Reading side-chain substitutions in a beta-lactamase minibinder

The target is a beta-lactamase from Campylobacter: MRKFIFFALIATSLLGFDIDDFDKGINELNNGNLQKAYDIFSAGCEAKDELSCEELGLMYINGEVSEQMDTSLQKRSNIDIGVEFVMKSCDLGYLNACSDIVDLKKDIGDKLAPGVYENALTRYDELAAEYKDSGDQNATQAPAKNE

The starting binder is a 77-residue minibinder: ESFVNKLNKERIAKFAEVKQIIREIKENLSLPEQLDALLDLLAEVPKDPHGQADLKAVRKAIAETQEAMKEAEEAAQ

Predicted complex (target, then binder):
């Protein structure tokens, strides 16, 4: 399929996403430039940047994504879409995103889809155990051993 | 403003502080001094095993400083 090949070339260009791109997304969001922030965080999340997936999910949850930005909002809840992106961030290993889901349960209760809270708690416990194991050896040490 | 939004704003504000510290290091110190200060900053940033914004920013700054030091050394040959 020729559209498949064209789409793959676009996805390849998105893989160069780094922390300066994320910072640009944050600056656009803080300036109220919601479309630009959305575009940046969408690109980052496609490149598996866990920080961008969290911010993208929060934009949906907060009503900062319009139907013009994402036409699926015509048929799907902004909360449901946002939770999917925050859970993707949690699954990618961002502990704070797992905490976001746990905290969101307090706000929206039964509007949170079945199983999401339990999955976020499970992932949170896995990540917290990894952090405890790596951090308890020396909290003052800063080796970048996975550089 | 929801509880999740408040926590996210606090994380964003902390990230902005880390970025400012990096900027001051780069603007006010020689390259070897930049590397030393950035390594000290790296030691102070709380470790999230899966990549907080702060850690990513400090690690990129260290790499940029190391590249600049390599370029300066090559230019002095």

All structures and binding changes described here are computed predictions, not laboratory measurements.

The first round makes F3→I and L55→R in the binder. F3, in helix 1, rests against target D103, while L55, in helix 3, has no steady partner. Should this variant be considered a downgrade? No, it is a predicted upgrade. I3 still meets D103 and R55 finds no lasting contact, so the contacts do not explain the gain, although the pose shifts. Both substitutions enter the parent, the best design so far, on which each new round builds.

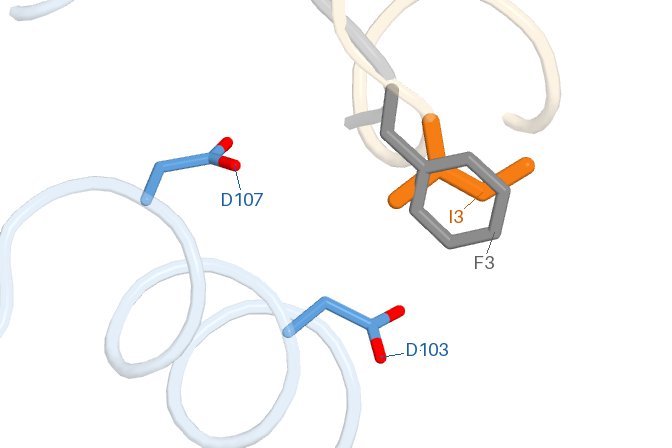
F3→I beside target D103 and D107, with the old side chain gray, the new one orange and target residues blue. Here and below, any dashes link polar atoms that lie close in one sampled model; some don't hold up in repeat predictions, and the text doesn't count them.

In helix 3, R55 has no stable contact and E64 lies near the like charge of target D20. Do R55→E and E64→L make a better or a worse binder? A far worse one, by prediction, with no reliable placement on the target. Removing a repulsion ought to help, so the new negative charge facing an acidic target is a plausible but unproven cause.

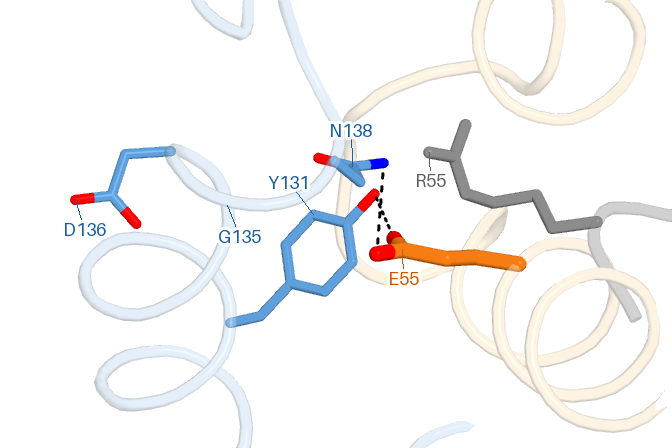
R55→E with target Y131, G135, D136 and N138.

Binder K19, in helix 1, forms salt bridges with target D20 and D23, while R59, in helix 3, holds nothing steadily. What happens to affinity with K19→H and R59→K? Predicted affinity falls sharply, and the pose becomes uncertain. Histidine is shorter than lysine and mostly neutral, so it probably cannot hold the two aspartates.

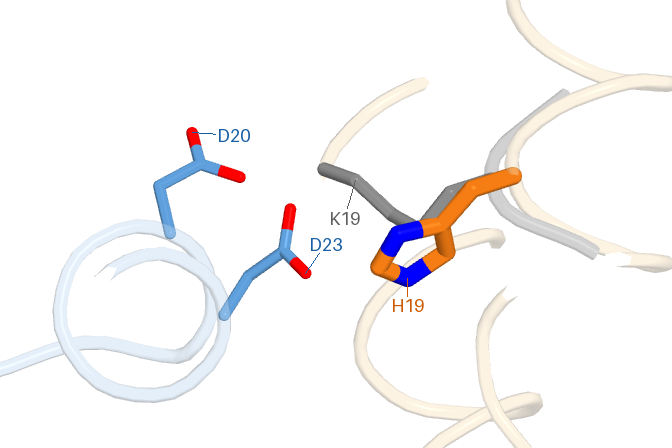
K19→H laid onto the parent's pose, beside target D20 and D23.

Binder I12, in helix 1, touches target I26. K56, in helix 3, lies along target I19 and L51 and pairs with D49 and E50. Do I12→E and K56→A reduce affinity? Yes, modelled affinity drops steeply, and no convincing complex emerges. Either could be responsible: one puts a charge against a hydrophobic residue, and the other removes both packing and charge pairing.

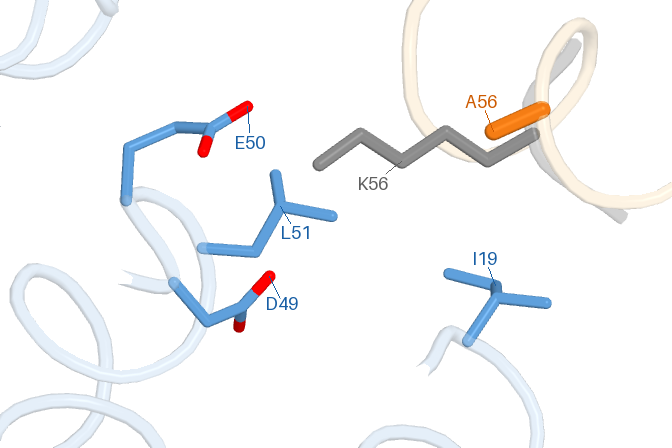
K56→A laid onto the parent's pose, with target I19, D49, E50 and L51.

In helix 1, N8 hydrogen-bonds to target E55 and leans on L58, while A16 has no regular partner. Is complex formation favoured or disfavoured by N8→R and A16→I? Favoured, in the prediction. R8 keeps the L58 contact and forms salt bridges with target E55 and E64, while I16 reaches target I26 and N30. Charge pairing and added hydrophobic packing may both contribute, and both substitutions join the parent.

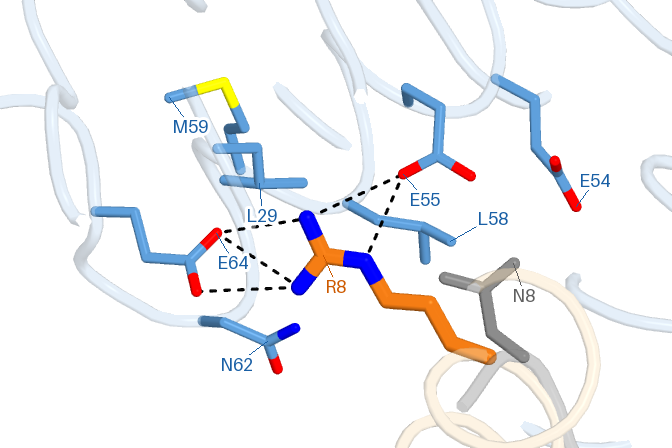
N8→R among target E54, E55, L58, N62 and E64.

Binder F15 covers target I19, F22, D23 and I26, and one turn along, K19 bridges target D20 and D23. Are F15→M and K19→R a downgrade from the parent? Yes, a predicted downgrade. M15 retains only I26, R19 pairs only with D23, and binder I16 loses I26. The broad ring and the lysine seem to fit this patch better, though their effects cannot be separated.

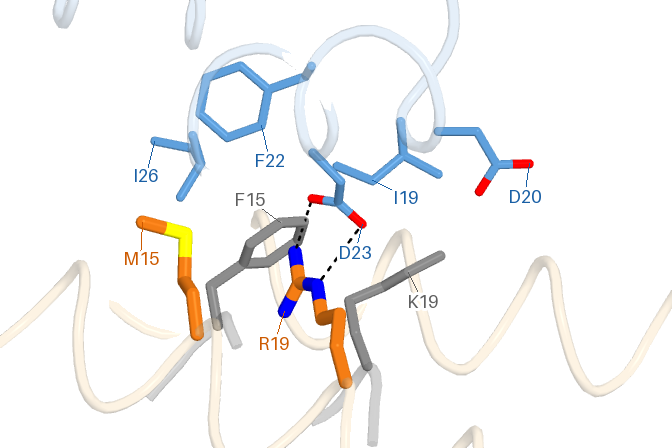
F15→M and K19→R facing target I19, D20, F22, D23 and I26.

This round combines K19→H, at the lysine between target D20 and D23, with R59→L, at an arginine that grazes target D136 and Q141. Is the binder better or worse? It is predicted to be much worse. H19 touches D23 but makes neither salt bridge, and binder R55 loses a bridge it has in the parent to target D136. Both histidine variants fare badly, suggesting that position 19 needs its charge.

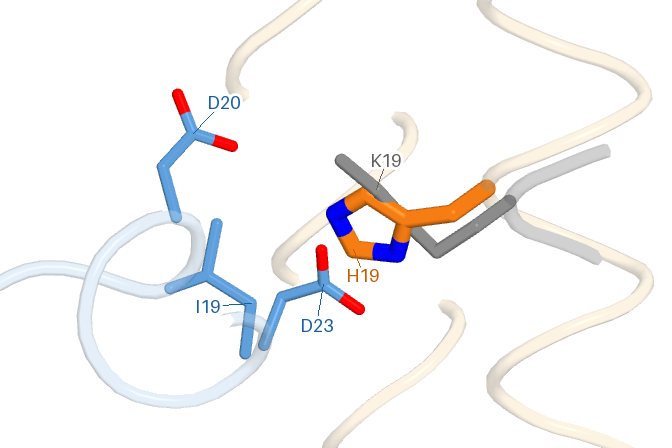
K19→H near target I19, D20 and D23.

Binder N5, in helix 1, hydrogen-bonds to target N62, and R59 only brushes the target. What happens to affinity with N5→G and R59→I? Computed affinity holds about steady, and the parent stays. Neither new residue makes a lasting contact, and the R55 bridge to target D136 goes again. These contacts appear dispensable, which points further to K19→H in the previous round.

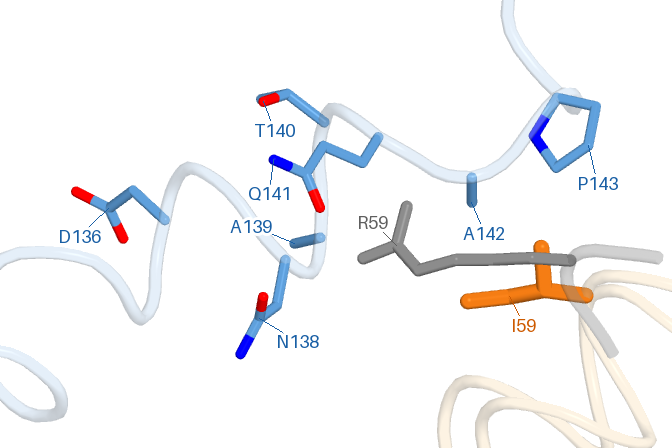
R59→I beside target D136 and the stretch from N138 to P143.

In helix 1, R11 pairs with target E54 and E55, and I12 sits against target I26. Do R11→G and I12→Y reduce affinity? Yes, predicted affinity decreases greatly, leaving no trustworthy pose. Glycine removes the charge and may loosen the helix, while tyrosine may crowd the hydrophobic contact.

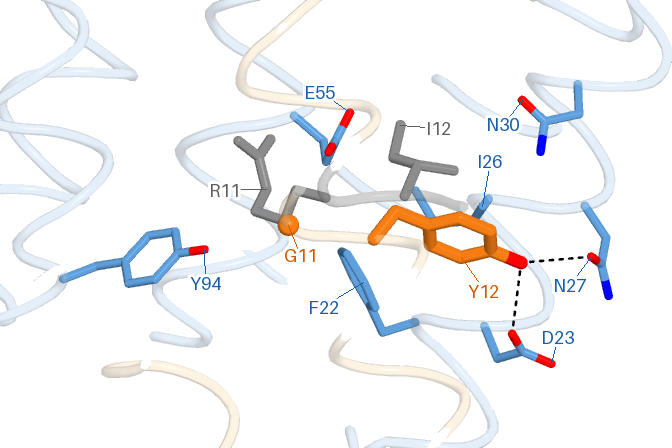
R11→G and I12→Y with target F22, D23, I26, E55 and Y94.

P49, in the binder loop between helices 2 and 3, nestles against target L95, N96 and Y131. Binder K56 touches target I19 and pairs with E50. Do P49→M and K56→R favour or disfavour the complex? They strongly disfavour it in the model. M49 trades Y131 for target S99, and binder Q52 loses its hydrogen bond to E50, although R56 adds target L51 and D49. Losing proline's rigidity may outweigh the added contacts.

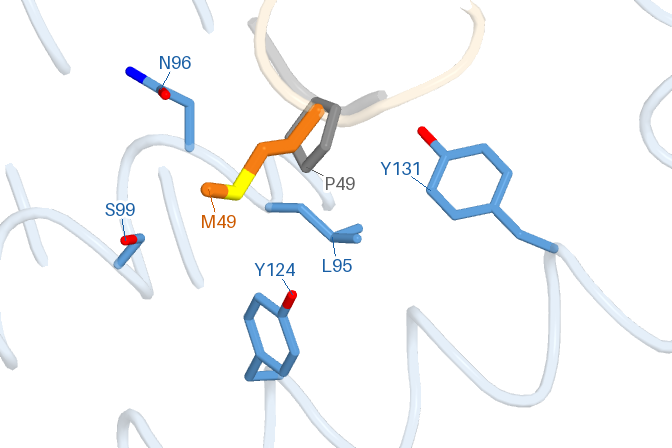
P49→M among target L95, N96, S99, Y124 and Y131.

Binder V4, in helix 1, contacts target D100, D103 and L104, while L42, in helix 2, has no steady target partner. Should V4→Y with L42→I count as a downgrade? No, the prediction is essentially a lateral move, and neither is kept. Y4 retains L104, meets target L58 and I61 and hydrogen-bonds to N62, while I42 stays unengaged. One set of contacts apparently replaces another.

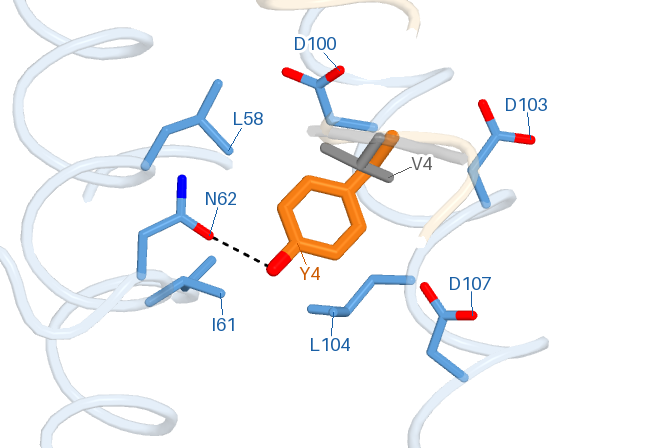
V4→Y with target L58, I61, N62, D100, D103 and L104.

Binder E24, in helix 1, makes no lasting contact, and D36, in helix 2, pairs with target K145. Do E24→A and D36→E give a better or a worse binder? Neither; predicted binding stays comparable, and the parent is unchanged. Neither new residue holds the target, so the K145 salt bridge probably contributes little.

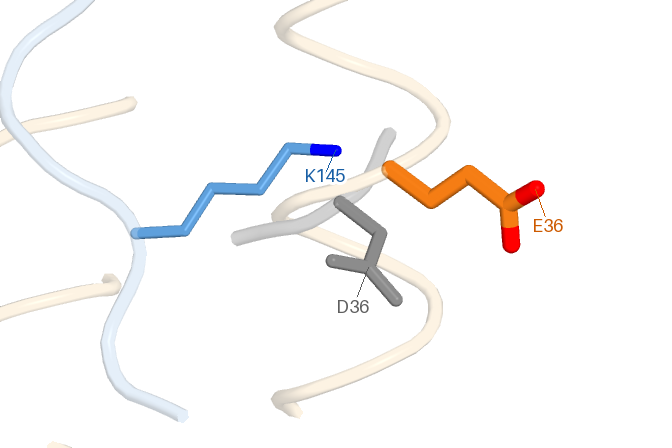
D36→E beside target K145.

In the binder's loop, P49 lies against target L95, N96 and Y131, and its neighbour H50 hydrogen-bonds to N96. What happens to affinity with P49→L and H50→K? Predicted affinity falls steeply. L49 keeps L95 and reaches target Y124 but gives up N96 and Y131, while K50 finds no lasting partner. Both variants lacking the proline fare badly, suggesting that it shapes this loop, though neither changes it alone.

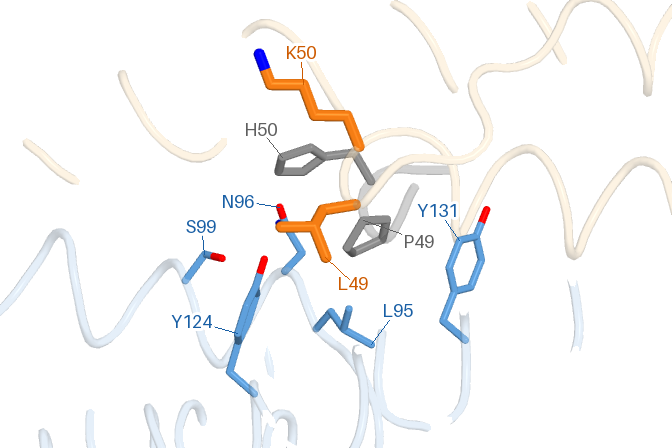
P49→L and H50→K with target L95, N96, S99, Y124 and Y131.

Binder I12 rests on target I26, and L39, in helix 2, skims target P143. Do I12→M and L39→Q reduce affinity? Yes, modelled affinity falls a long way. M12 still reaches I26, but binder F15 and I16 both lose it, and Q39 has no steady partner. Methionine may disturb the hydrophobic cluster, or polar glutamine may unsettle the binder's own packing.

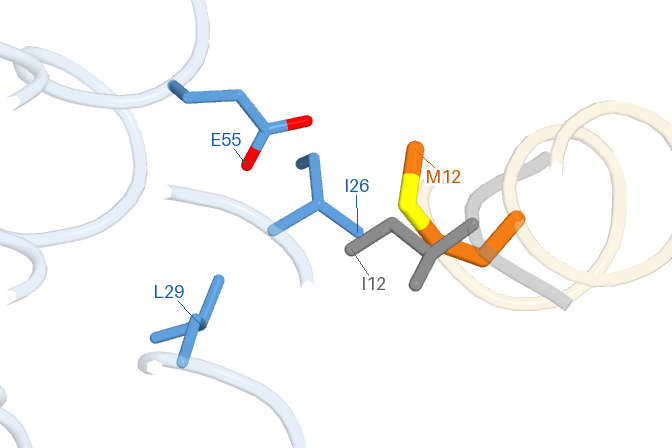
I12→M near target I26, L29 and E55.

In helix 2, L39 lies at the edge of target P143, and K47 lightly touches target Y131, G135 and D136. Is complex formation favoured or disfavoured by L39→W and K47→L? Neither; it is predicted to be about the same, and the parent stands. W39 lies against target A142 and P143, and L47 makes a backbone hydrogen bond with Y131. These positions seem to tolerate hydrophobic replacements without a net benefit.

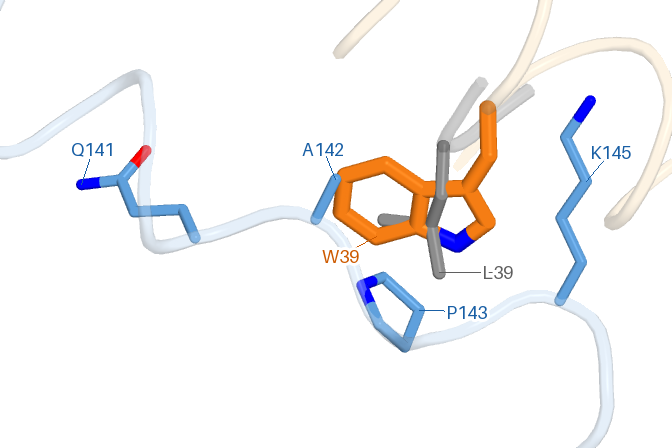
L39→W with target Q141, A142, P143 and K145.

Binder K47 makes only glancing contact around target Y131, and A53, in helix 3, sits against target L51. Are K47→Q and A53→L a downgrade from the parent? Yes, a large one, by prediction. Q47 makes a backbone hydrogen bond with Y131 and L53 adds target F22, but the pose shifts and binder F15 and I16 leave target I26. Since position 47 accepts leucine, extra bulk at 53 is the likelier cause.

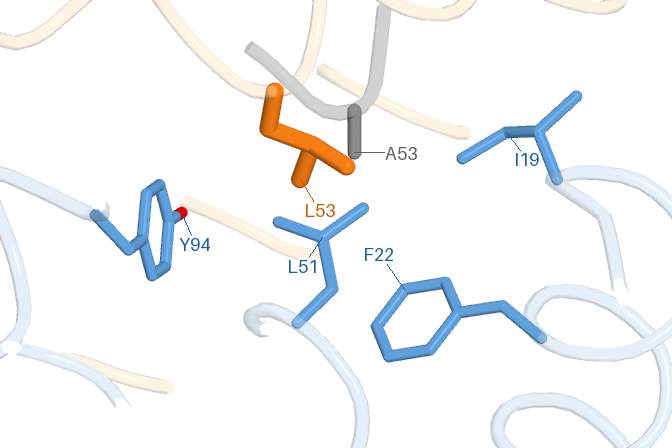
A53→L with target I19, F22, L51 and Y94.

Binder L42 and P46 both sit in helix 2, without a regular partner on the target. Do L42→M and P46→S make a better or a worse binder? A better one, in the prediction, and both are kept. M42 remains unengaged, while S46 makes a backbone hydrogen bond with target Y131, and binder R55 now rests on that tyrosine. Replacing proline may let the backbone settle closer to Y131, though methionine could also help within the binder.

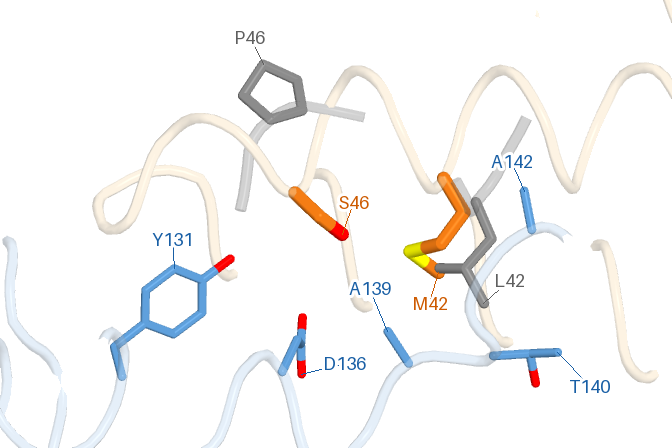
P46→S and L42→M near target Y131, D136, A139, T140 and A142.

This variant is the best overall, and is predicted to bind far better than the start. It carries F3→I, N8→R, A16→I, L42→M, P46→S and L55→R.

Its sequence is: ESIVNKLRKERIAKFIEVKQIIREIKENLSLPEQLDALLDLMAEVSKDPHGQADRKAVRKAIAETQEAMKEAEEAAQ

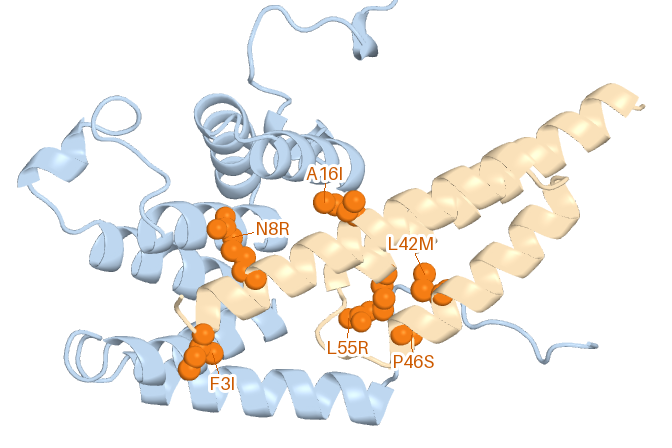
The whole final complex, with the target pale blue, the binder pale orange and the side chains that differ from the start as orange spheres.

Against this acidic target, the predictions favour positive charges around a closely fitted hydrophobic patch. On binder helix 1, that means arginine at 8 for target E55 and E64, arginine at 11 for E54 and D100, and lysine at 19 for D20 and D23. Between them, binder I12, F15 and I16 gather on target I26, with the aromatic ring also covering target I19 and F22. On helix 3, they favour a small residue at 53 against target L51 and lysine at 56 for D49 and E50, while binder K60, never varied, pairs with target D18 and D20. Binder S46, P49 and R55 meet target Y131, and binder H50 hydrogen-bonds to target N96 and Y124.

The predictions argue against removing the charge at 11, 19 or 56, replacing I12, F15 or P49, enlarging 53, or placing an acid at 55. Each of these warnings is an inference, since the substitutions come in pairs. Binder positions 4, 5, 24, 36, 47 and 59 appear more forgiving, and extra contacts alone do not ensure better predicted binding.